# A minibinder against an Actinomycetes minor capsid protein

The binder covered a patch of an Actinomycetes minor capsid protein formed by two helices and a neighboring strand. This surface offered small and hydrophobic side chains, exposed backbone and several charged groups.

Target sequence: MGYTRDVLDGVALLLAASGLGVYRPGGVYGPDEDITAIGYGVRPEAPDRILWLNTYPVTDTDLTDVTTGLQVWIRTGPDPLDAVDVADGVFAALHNRQGLRFGDTPVELMWRQSQTLLGQDPHGRQEMTANYYVRAQRPGSFLID

Starting binder sequence: SLEDVLSEEEIEEIVENTLSIVRSKKKEFAGYSKRKYYMSVRFIILDLAFDKMKEGVDAKDLAEVTNVVWDNVKDIVKKLQ

The binder's second helix lay across the target's helices, its following loop paired with the target strand from Gly99 to Arg101, and its third helix met target Leu13, Leu14 and Ala17. All structures and outcomes here were computed from models of the interface, not measured. Each mutant was built on, and compared with, the working design, meaning the best so far.

## 1. E55Q

E55Q left predicted affinity essentially unchanged and was not kept. In the binder's loop, Glu55 had rested against target Gly99, which glutamine only grazed. Neither the charge nor that contact seemed to matter much.

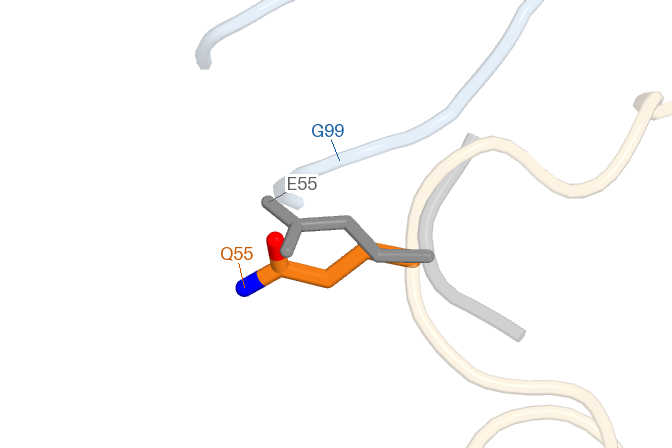
E55Q beside target Gly99, with the old side chain gray, the new one orange and the target blue. Only one of the repeated predictions is pictured each time, with dashes for its possible hydrogen bonds; only those that persist from model to model count as bonds in the text.

## 2. E55F/D58P

E55F/D58P ranked lower and was dropped. Binder Phe55 still met target Gly99, and the loop gained a backbone hydrogen bond there. Pro58 touched target Arg101 but could not replace aspartate's salt bridge, a plausible cause of the decline, although neither change was tested alone.

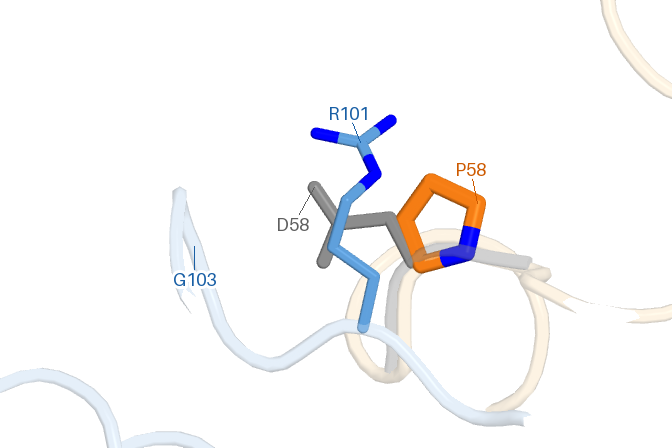
D58P with target Arg101 and Gly103.

## 3. E55D

E55D ranked about level with the working design and was set aside. The shorter acid scarcely reached target Gly99, and binder Phe43 lost contact with target Gly89, both without evident cost.

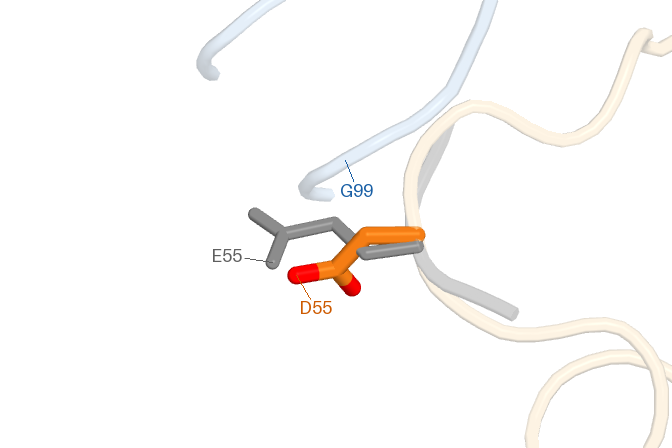
E55D next to target Gly99.

## 4. F50A/A59V

F50A/A59V was predicted to bind about equally well and was not adopted. Trimming binder Phe50, in the second helix, removed its contact with target Leu100. Val59, in the third, preserved alanine's packing against target Leu14 and Phe102 and its backbone bond to Arg101. A loss and a gain may have canceled, or both changes may have been neutral.

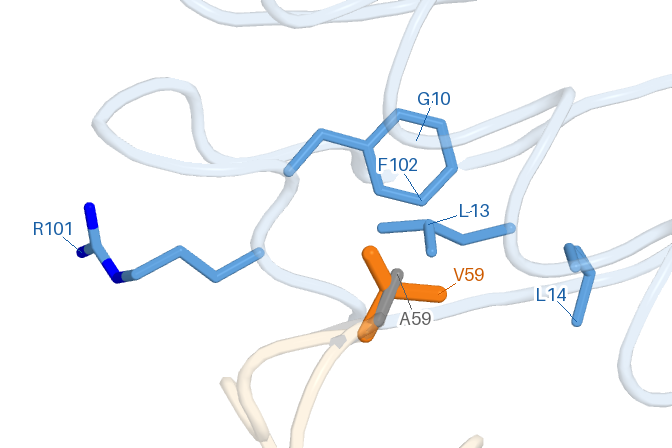
A59V among target Leu13, Leu14, Arg101 and Phe102.

## 5. L46W

With L46W, predicted affinity decreased, so leucine stayed. In the binder's second helix, Leu46 had leaned on target Arg97. Tryptophan also reached target Leu14, Ala17 and Ser18, while binder Arg42 lost its contact with Ser18. The large ring probably crowded the site despite touching more of it.

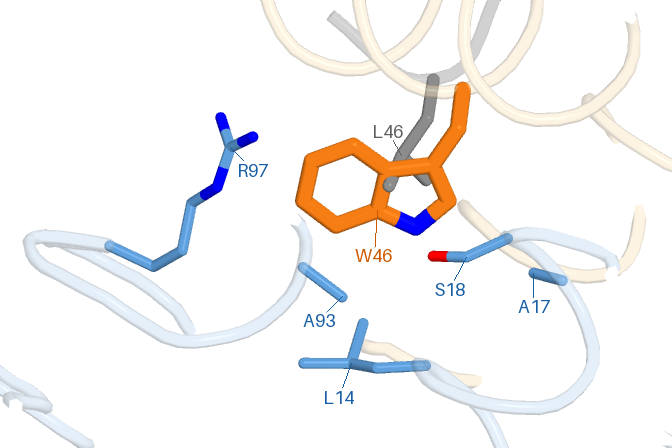
L46W with target Leu14, Ala17, Ser18 and Arg97.

## 6. M39F/G56S

M39F/G56S made no appreciable difference to the ranking and was not kept. On the binder's second helix, Phe39 added target Gly19 to methionine's contact with Leu20. In the loop, Ser56 retained the backbone bond to target Gly99. Other contacts formed nearby, but binder Ala59 lost touch with target Leu14.

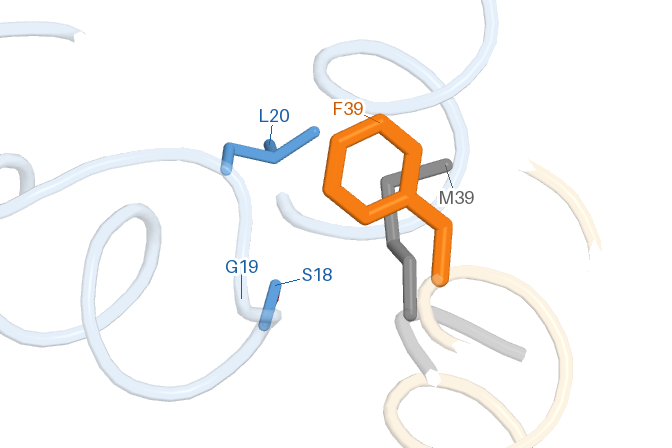
M39F beside target Ser18, Gly19 and Leu20.

## 7. V68A

V68A ranked higher and became the working design. Neither valine nor alanine at this third-helix position made steady contact with the target. Binder Asp58 gained a hydrogen bond to the backbone of target Gly103, so the effect may have been indirect, but the contacts did not establish a cause.

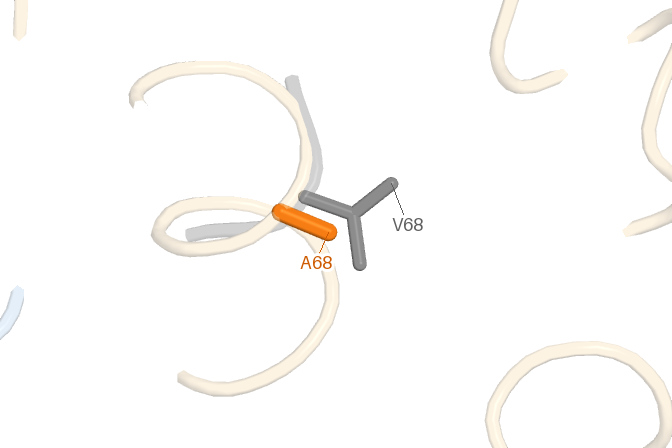
V68A, with no target residue near enough to be drawn.

## 8. M39W/R42M

M39W/R42M was predicted to bind worse and was discarded. Binder Trp39 spread beyond target Leu20 to Gly19, Asp85 and Val86. A turn along the helix, Met42 still met target Ser18 and Gly19 but lacked arginine's hydrogen bond to the Ala17 backbone. Contacts with target Leu13, Gly99 and Gly103 also disappeared. Either added bulk or the missing donor could have been responsible.

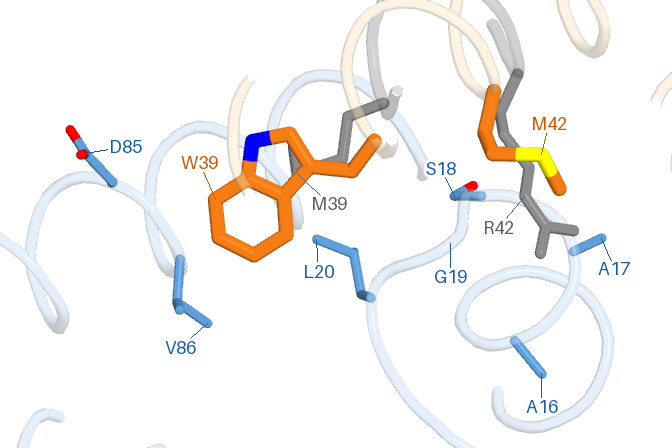
M39W/R42M with target Ala17, Ser18, Gly19, Leu20, Asp85 and Val86.

## 9. E55S/D58A

Predicted affinity decreased with E55S/D58A, which was dropped. Binder Ser55 only brushed target Gly99, as glutamate had in the working design. Ala58 gave up the salt bridge to target Arg101 and the hydrogen bond to Gly103. Since position 55 had tolerated earlier changes, removing Asp58 was the likelier cause.

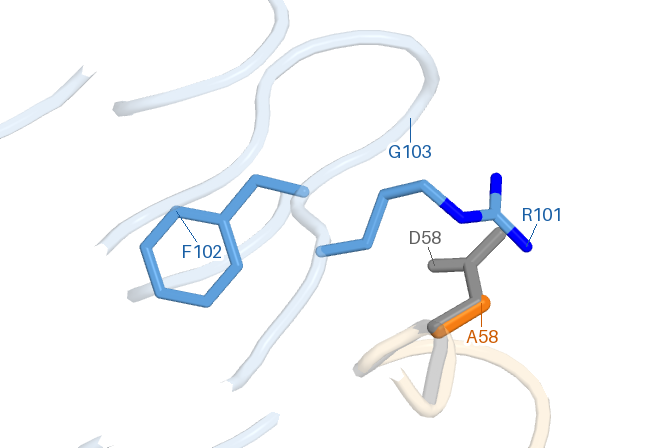
D58A near target Arg101, Phe102 and Gly103.

## 10. A63M

A63M ranked lower and was not carried forward. In the binder's third helix, alanine had touched target Leu13, and methionine added Ala17. Elsewhere, some contacts formed while others with target Ser18, Gly99 and Gly103 were lost, suggesting that the long side chain shifted how the binder sat.

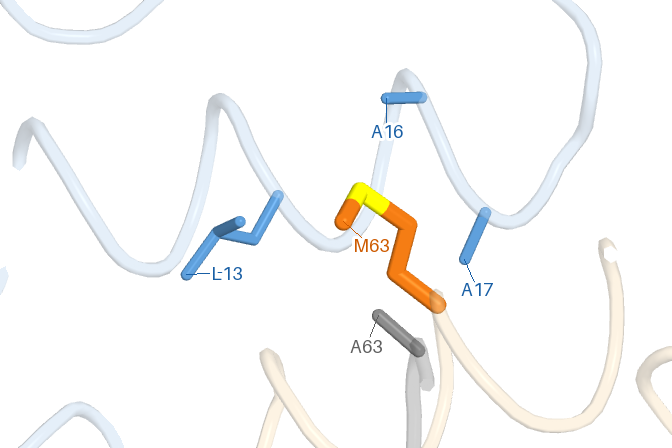
A63M against target Leu13, Ala16 and Ala17.

## 11. F43S/A59V

F43S/A59V increased predicted affinity, and both changes were carried forward. In the binder's second helix, Ser43 surrendered most of phenylalanine's packing against target Ser18, Ala92 and Ala93, while binder Val59 added target Leu13. Binder Lys36 gained a salt bridge to target Asp85 and binder Leu46 reached target Leu14, although hydrogen bonds to target Ala17 and Gly103 were lost. Removing the ring may have let the helix settle differently, but neither change could be credited alone.

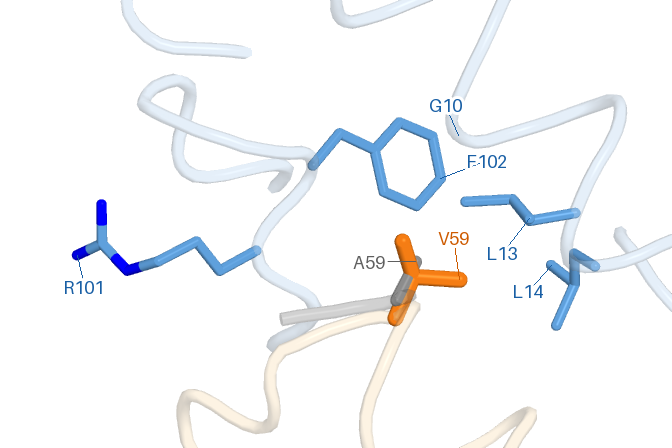
A59V with target Gly10, Leu13, Leu14, Arg101 and Phe102.

## 12. V57A/A63V

V57A/A63V was predicted to bind better and became the working design. In the binder's loop, Ala57 kept the backbone bond to target Arg101 but lost the one to Gly99. Binder Val63 sat against target Leu13 and Ala17, which alanine by then only skimmed, and binder Arg42 regained its bond to Ala17. Compact valine plausibly suited this helical surface better than methionine had, though V57A may have contributed.

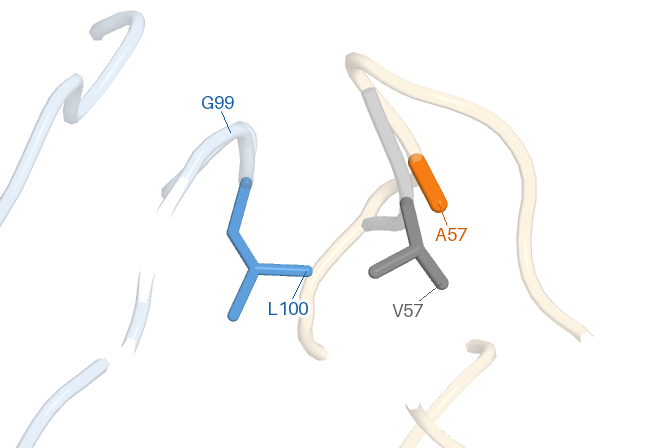
V57A beside target Gly99 and Leu100.

## 13. Y38D

Y38D hardly moved the ranking and was not kept. Tyr38, in the binder's second helix, had no lasting target contact, and aspartate merely grazed target Gly19, consistent with a peripheral position.

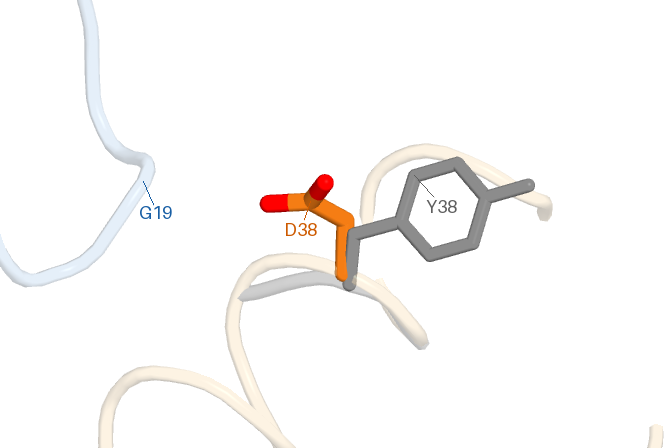
Y38D near target Gly19.

## 14. V5I/M39T

Predicted affinity held steady with V5I/M39T, and the working design stood. Binder position 5, in a loop, stayed off the interface with either residue. Thr39 met target Leu20 as methionine had, so that contact apparently needed no long side chain.

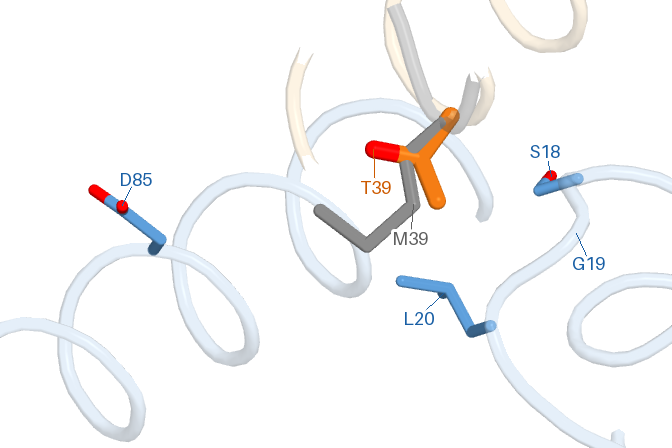
M39T with target Ser18, Gly19, Leu20 and Asp85.

## 15. V41T

V41T ranked about the same and was set aside. It put a hydroxyl into a similarly shaped side chain in the binder's second helix, where neither residue steadily engaged the target.

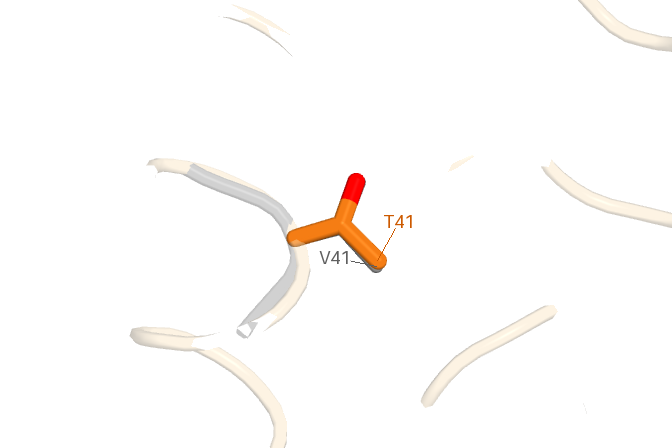
V41T, with no target residue close enough to show.

## 16. K25R/M39T

K25R/M39T was predicted to bind no better or worse and was not adopted. Position 25, in the binder's first helix, remained positively charged and without a target partner. Thr39 again preserved the contact with target Leu20.

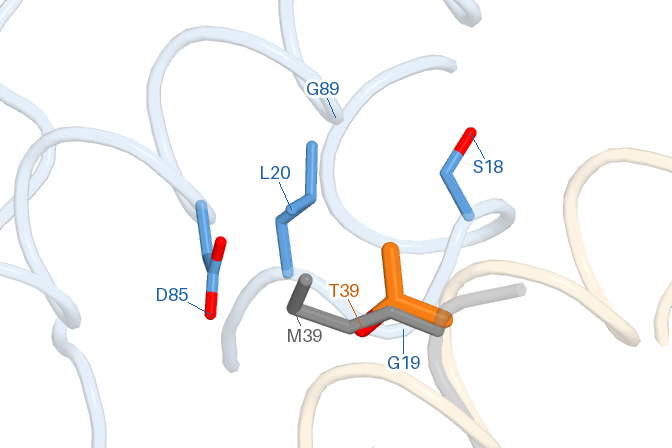
M39T among target Gly19, Leu20, Asp85 and Gly89.

## 17. S43V

S43V left the ranking much as it was, so serine stayed. Valine made fuller contact with target Ser18 and Ala92, and binder Met39 reached target Gly89. Extra packing here seemed to offer little.

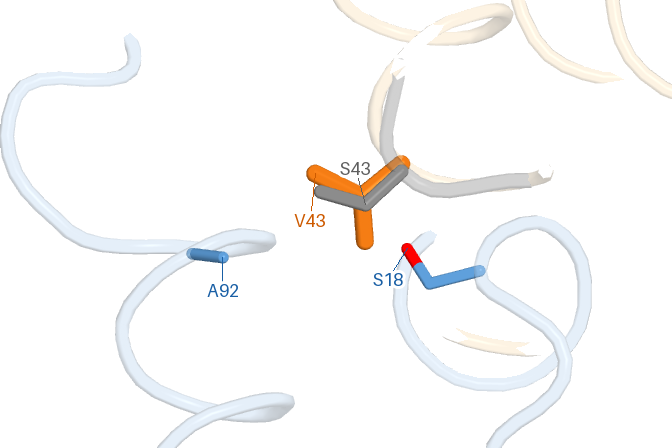
S43V with target Ser18 and Ala92.

## 18. M39F/V63I

M39F/V63I brought no clear shift in predicted affinity and was not kept. Binder Phe39 extended from target Leu20 to Gly19, Asp85, Val86 and Gly89, while Ile63 matched valine's contacts with target Leu13 and Ala17. Binder Arg35 also came against target Arg49, a like-charge pairing that may have offset any gain.

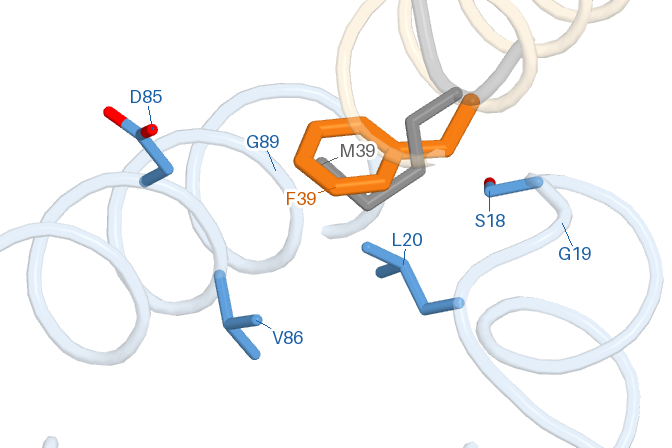
M39F with target Gly19, Leu20, Asp85, Val86 and Gly89.

## The final design and what the predictions favored

The best design was mutant 12, which carried F43S/V57A/A59V/A63V/V68A. It ranked far higher than the start, and its interface was predicted with confidence.

Final binder sequence: SLEDVLSEEEIEEIVENTLSIVRSKKKEFAGYSKRKYYMSVRSIILDLAFDKMKEGADVKDLVEVTNAVWDNVKDIVKKLQ

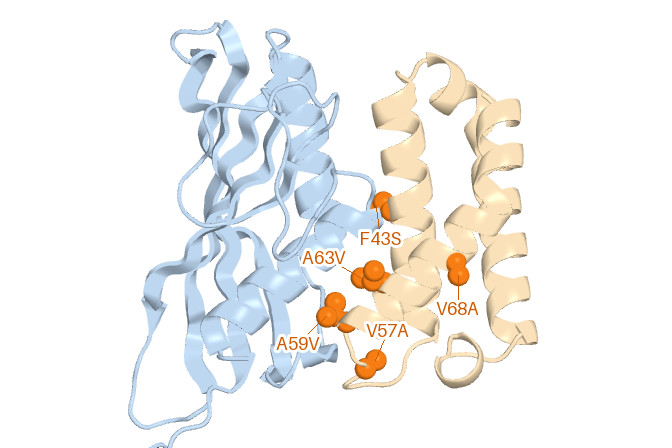
The final complex, with the target pale blue, the binder pale orange and side chains that differ from the start as orange spheres.

The predictions favored backbone pairing of binder residues 56, 57 and 59 with the target strand, flanked by moderately sized hydrophobic side chains. Binder Val59 covered target Leu14 and Phe102, Val63 covered target Leu13 and Ala17, and Leu46 lay against target Leu14, Ala93 and Arg97. Both valines arrived in paired changes, so their separate contributions remained uncertain.

Among polar contacts, an acid at binder position 58 facing target Arg101 had the most support, since both mutants lacking it ranked lower. The final model also paired binder Lys36 with target Asp85, binder Asp47 with target Arg97, and binder Arg42 with the target Ala17 backbone, though none was tested alone.

Small residues sufficed at binder positions 43 and 57, alanine was preferred to valine at 68, and positions 38, 39 and 55 tolerated some variety. The predictions argued against adding bulk simply to touch more surface: mutants with tryptophan at 39 or 46, or methionine at 63, reached more target residues from those positions and still ranked lower.